The binder covers a mostly helical patch on the carrier domain of malformin synthetase mlfA from Aspergillus vadensis, where exposed hydrophobic side chains are flanked by charged ones. All structures and binding effects discussed here come from computation, not measurement.

Target sequence: TPASELERTLLELWAATLALDAETIHGDDSFFELGGDSVSAMKLVATARDKFKLSLSVPQMFRYPTIRQLAAEFGGPA

Starting 80-residue minibinder: SAQARSLAREAVDALADIFRNQPGARRFALGNMIELYGFIVEEGLERLAREVEREVSEVLARIRGEYLREFLREAERIRQ

Predicted structure:
Amino acid sequence: TPASELERTLLELWAATLALDAETIHGDDSFFELGGDSVSAMKLVATARDKFKLSLSVPQMFRYPTIRQLAAEFGGPA
Amino acid sequence: SAQARSLAREAVDALADIFRNQPGARRFALGNMIELYGFIVEEGLERLAREVEREVSEVLARIRGEYLREFLREAERIRQ
């Protein structure tokens, strides 16, 4: 589904940005609890826009700091 | 670059909103604002750095002077 595809993309973004093994990242893990900060969030958003064409924003990273939360916000209602 | 400035502006606005509206997250927002200020200075975005210092100071002053003093102390350290 679109939400599942988005979660996979966000997982890739989380892993690449935080330099973590994707297997260690769970959908309910906060980006900021995994070592992210406002600067790494900006870098993640830039990559999301440039490489994956996602219209992700920095405010969304703070409001929805887990993959599951953010994917639900982007994917919209099923 | 224009993208870096735009993203930094987004982040400043988001963190300021947290300061205003989420009392339980103010320590988190302050720490992230300090890191963001460091990035702005490191990127050489001097006009934005001045704008951010002024804008954030105004927000923190309305909430609590302790936050303002901490931010200004760290901002000065970063500029050194």
């Amino acid at each position: 589904t679109p939400a599942s595809e988005l979660e996979r993309t966000l997982l890739e973004l989380w892993a690449a940005t935080l330099a973590l093994d994707a297997e260690t990242i769970h959908g309910d893990d906060s980006f900021f609890e995994l070592g992210g900060d406002s600067v790494s969030a900006m870098k993640l958003v830039a990559t999301a826009r440039d490489k994956f064409k996602l219209s992700l924003s920095v405010p969304q990273m703070f409001r929805y700091p887990t993959i599951r939360q953010l994917a639900a916000e982007f994917g919209g209602p099923a | 670059s224009a993208q870096a400035r735009s993203l930094a502006r987004e982040a400043v606005d988001a963190l300021a909103d947290i300061f205003r509206n989420q009392p339980g997250a103010r320590r988190f927002a302050l720490g992230n604002m300090i890191e963001l200020y460091g990035f702005i200075v490191e990127e050489g975005l001097e006009r934005l750095a001045r704008e951010v210092e002024r804008e954030v100071s105004e927000v923190l002053a309305r909430i609590r002077g302790e936050y303002l003093r901490e931010f200004l102390r760290e901002a000065e350290r970063i500029r050194q």

On the target, F32, V39, M42, V45, A46, V58, P59 and F62 supply the nonpolar surface, while D37, S38, R49 and D50 offer polar partners. The binder meets them with helices 1 and 2. Each mutant is made from and compared with the current lead, initially the starting design.

## Mutant 1: F39R

F39R puts arginine on binder helix 2, where phenylalanine rests against target V39 and M42. The model expects binding to fall sharply. No reliable bound arrangement emerges, so new contacts are unknown, but a charge probably suits this hydrophobic spot poorly.

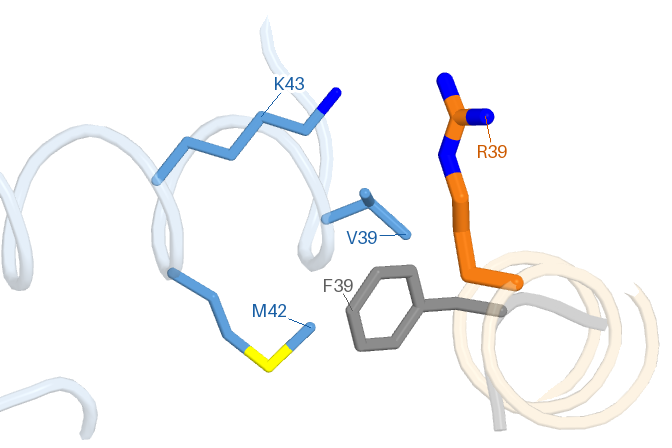
F39R overlaid on the earlier design's pose, with the old side chain gray, the new one orange, and target V39, M42 and K43 blue. The close-ups each come from a single predicted structure, whose polar contacts are dashed; the discussion ignores those that don't recur across predictions.

## Mutant 2: L7I

L7I alters a helix 1 leucine that contacts target M42, V45 and A46. Predicted affinity decreases relative to the current lead. Isoleucine keeps those partners and adds R49, but binder E10 loses its packing and hydrogen bond with target V58. The different shape may disturb this neighboring interaction.

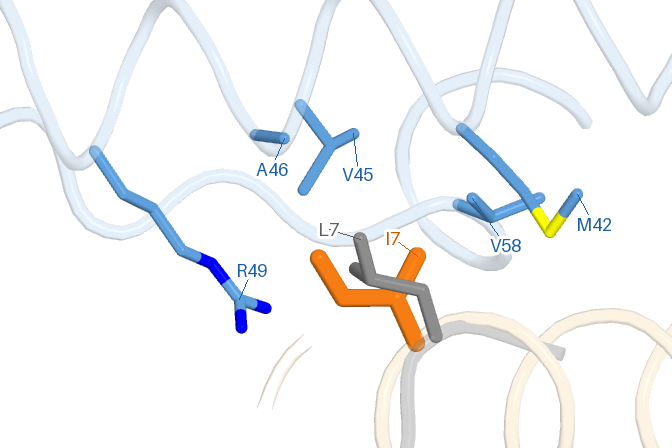
L7I with target M42, V45, A46, R49 and V58.

## Mutant 3: A8L

A8L enlarges a helix 1 alanine that only grazes target M42. With it in place, computed binding drops steeply. Leucine reaches M42, while binder A11 and L36 lose contact with it, suggesting that the newcomer displaces existing packing.

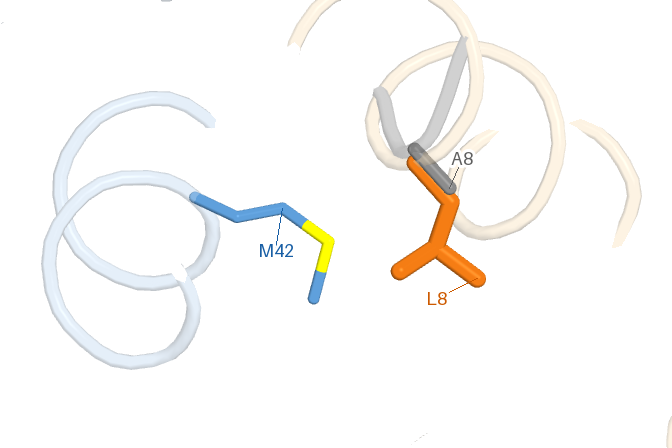
A8L beside target M42.

## Mutant 4: E35K

E35K reverses the charge of a helix 2 glutamate lying near the target's likewise negative D37. The substitution is worth a look because it improves predicted binding. Lysine lies against D37 and forms a salt bridge, so the likely gain is repulsion turned into attraction. This mutant becomes the current lead.

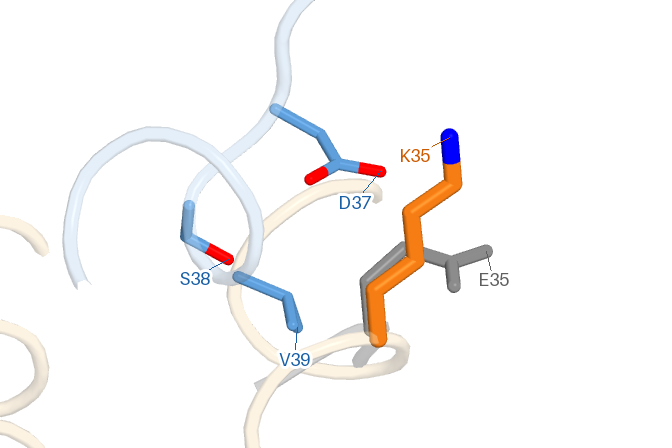
E35K with target D37, S38 and V39.

## Mutant 5: L7F

L7F brings an aromatic ring to where binder L7 meets target M42, V45 and A46. The model expects much weaker binding than for the E35K lead. The ring touches the same residues, but binder Q3 loses its hydrogen bond to target D50, and binder E10 loses both its salt bridge to R49 and its hydrogen bond to V58. The bulk probably nudges helix 1 out of position.

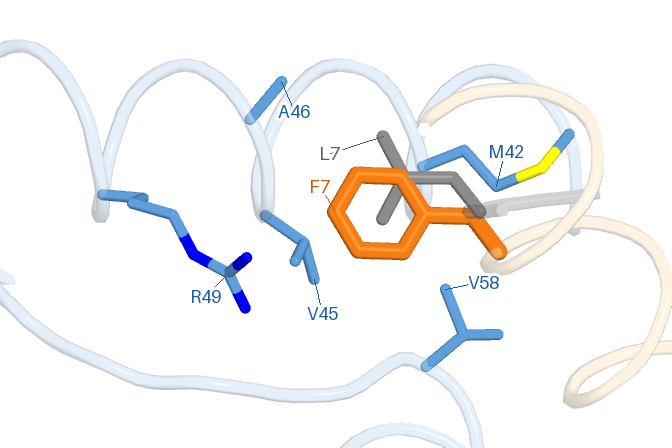
L7F among target M42, V45, A46, R49 and V58.

## Mutant 6: L36F

L36F enlarges a helix 2 leucine that leans on target M42. Modelled affinity decreases greatly. Phenylalanine spreads over target S38, V39 and M42, while binder A11 loses M42. Despite the added contacts, the ring may crowd this part of the interface.

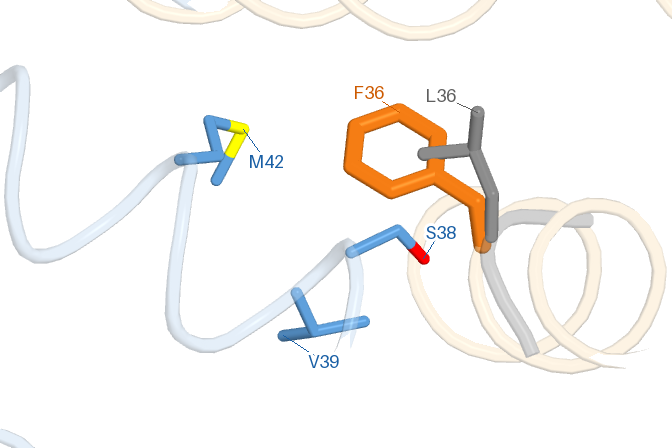
L36F with target S38, V39 and M42.

## Mutant 7: F39N

F39N swaps the binder ring covering target V39 and M42 for a small polar amide. With asparagine there, predicted binding falls. It still touches V39 but no longer M42. Together with the arginine result, this suggests that the position needs a sizeable nonpolar surface.

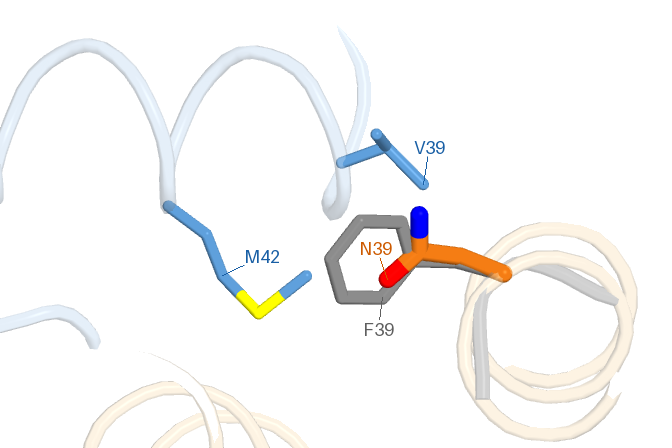
F39N next to target V39 and M42.

## Mutant 8: E10K

E10K replaces the helix 1 glutamate that forms a salt bridge with target R49, rests on V58 and hydrogen bonds to its backbone. It deserves a look because it impairs computed binding. Lysine loses these interactions and only brushes target P59. Binder Q3 switches from target D50 to R49, and binder L7 lets go of V45 and A46. The acid seems to help anchor this stretch of helix.

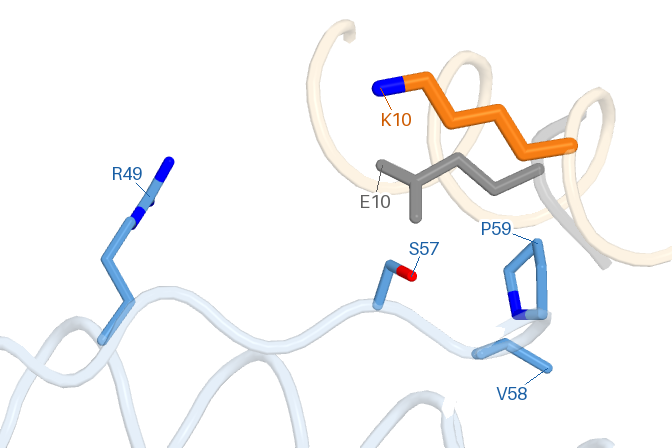
E10K with target R49, S57, V58 and P59.

## Mutant 9: A14W

A14W puts tryptophan on helix 1, where alanine sits against target P59 and F62. The model expects a large loss of binding. Both contacts survive, but binder E10 loses target V58, and binder A11 trades M42 for V58. A methyl group probably allows a close approach that the indole prevents.

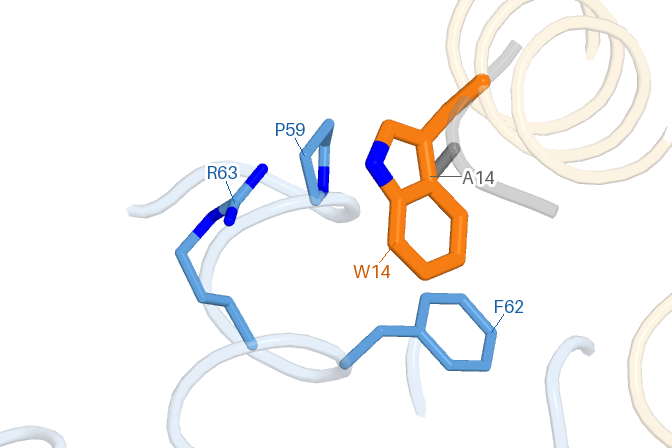
A14W near target P59, F62 and R63.

## Mutant 10: L7Y

L7Y substitutes tyrosine for the binder leucine lying across target M42, V45 and A46. Against the current lead, predicted affinity is far lower. Tyrosine also reaches R49, but the hydrogen bonds from binder Q3 to target D50 and binder E10 to target V58 disappear. All three replacements at position 7 cost that E10 bond, so leucine's shape appears to accommodate it best.

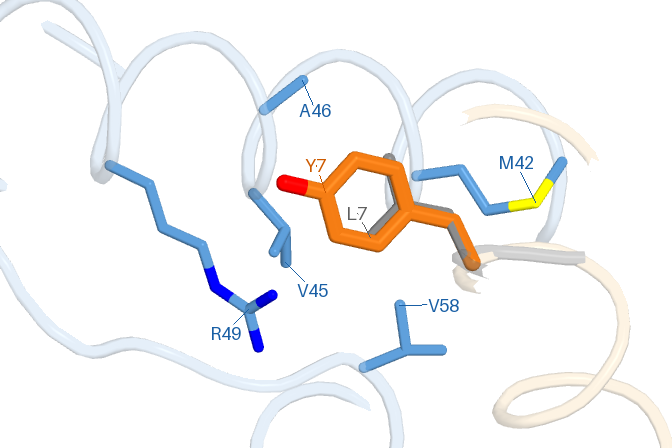
L7Y with target M42, V45, A46, R49 and V58.

## Mutant 11: L36A

L36A trims the helix 2 leucine touching target M42 down to a methyl group. With alanine in place, modelled binding rises. It only skims target S38, V39 and M42, so new contacts do not explain the gain. Relief of crowding is plausible and would also fit the phenylalanine result. L36A joins E35K in the current lead.

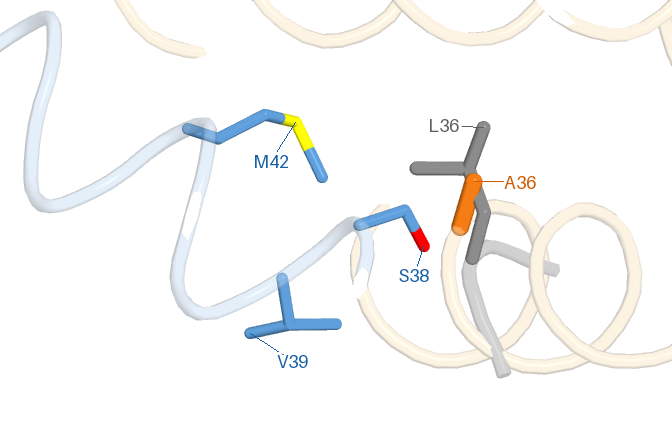
L36A beside target S38, V39 and M42.

## Mutant 12: V52A

V52A shrinks a helix 3 valine that has no lasting contact with the target. It merits attention because it severely impairs predicted binding. Alanine makes no lasting contact either, yet binder Q3 and E10 lose their hydrogen bonds to target D50 and V58. The effect looks indirect, perhaps through internal packing that supports helix 1.

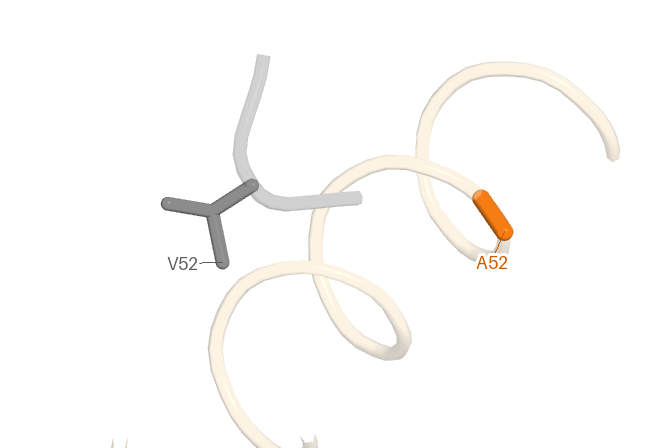
V52A with the old binder overlaid on the new pose and no target residue near enough to draw.

## Mutant 13: I18L

I18L moves the branch point of a helix 1 side chain touching target F62. The model expects binding to hold about level. Leucine makes no persistent target contact, suggesting that this particular contact contributes little. The lead keeps isoleucine.

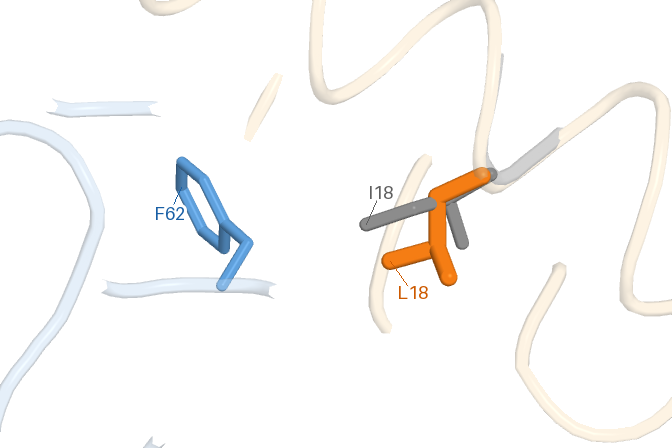
I18L near target F62.

## Mutant 14: A8L

A8L again replaces the binder alanine at the fringe of target M42, now in the E35K/L36A background. Computed affinity decreases. Leucine contacts M42 and binder F39 gains target K43, but binder A11 loses M42 and binder L7 loses V45. Even with a smaller residue at binder position 36, leucine here apparently disrupts its neighbors.

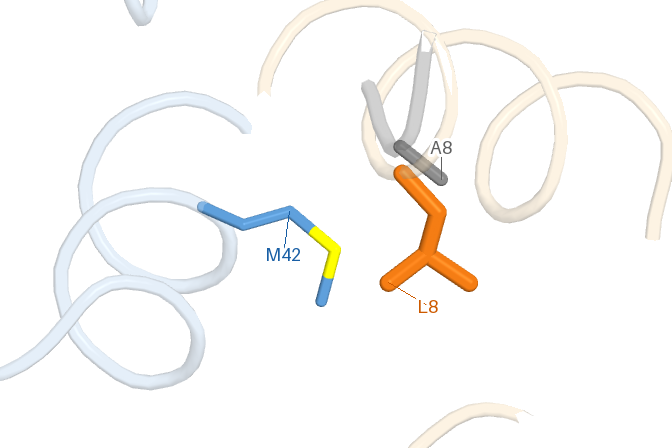
A8L with target M42.

## Mutant 15: A11M

A11M lengthens a helix 1 alanine that sits on target M42. With methionine there, predicted binding stays roughly level. It reaches target S38, M42, V58 and F62, while binder E10 loses P59. The extra packing may be offset by the cost of ordering a flexible side chain. The substitution is not carried forward.

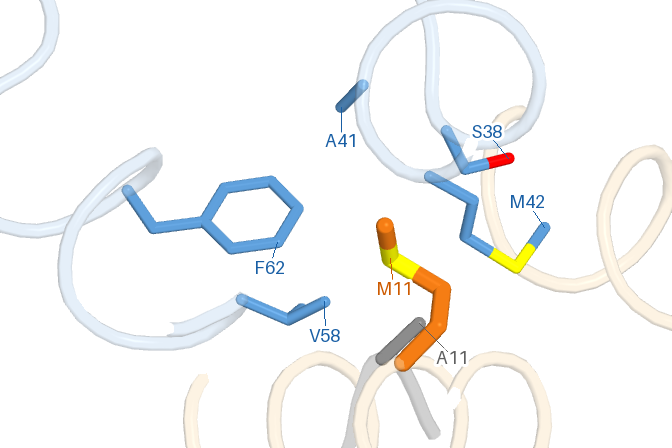
A11M among target S38, A41, M42, V58 and F62.

## Mutant 16: N32Q

N32Q adds a methylene to the helix 2 asparagine that touches and hydrogen bonds with target S38. It is of interest because it leaves modelled binding essentially unchanged. Glutamine keeps the hydrogen bonds and also touches target D37 and F62. Either amide seems able to do the job, and the lead retains asparagine.

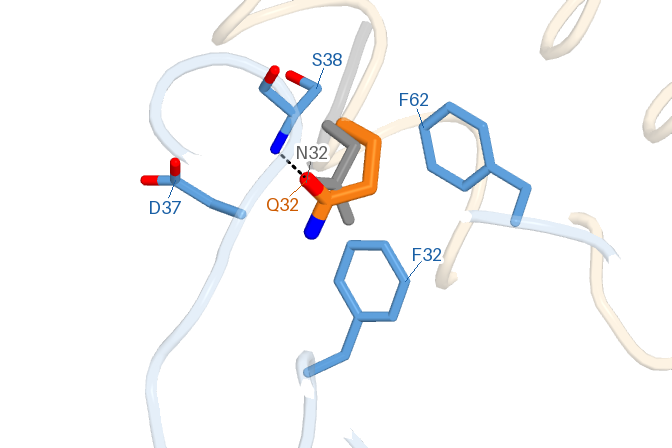
N32Q with target F32, D37, S38 and F62.

## The overall lead

The best design in the series is E35K/L36A, predicted to bind far better than the start and with a confidently modelled interface.

Final sequence: SAQARSLAREAVDALADIFRNQPGARRFALGNMIKAYGFIVEEGLERLAREVEREVSEVLARIRGEYLREFLREAERIRQ

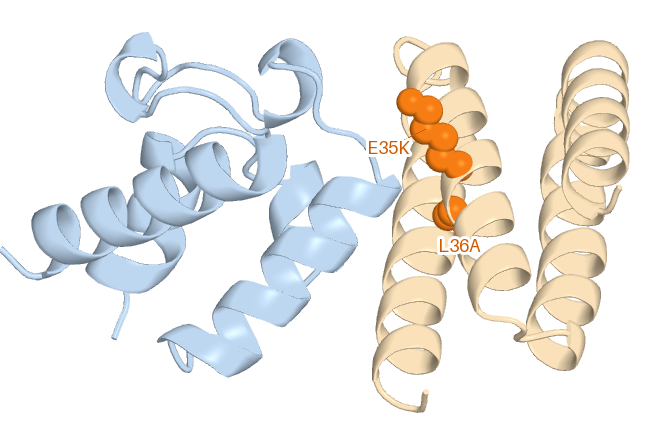
The whole final complex, with the target pale blue, the binder pale orange and the E35K/L36A side chains as orange spheres.

For this target, the predictions favor closely fitted hydrophobic packing with complementary charges at the edges. The main nonpolar positions are a leucine at binder position 7, against target M42 and V45, and a phenylalanine at 39, over V39 and M42. The charges should be an acid at binder position 10 for target R49 and a lysine at 35 for target D37. Either amide at binder position 32 can hydrogen bond with target S38. Binder L15 and F28 cover target F62 and binder Q3 bonds to target D50, though none of these three is varied.

The predictions also favor alanine at binder positions 8, 14 and 36, and keeping valine at 52, away from the interface. Positions 11 and 18 show some latitude. What they argue against is like charges facing each other, polar residues at 39, and bulk that gains local contacts at the expense of neighboring ones.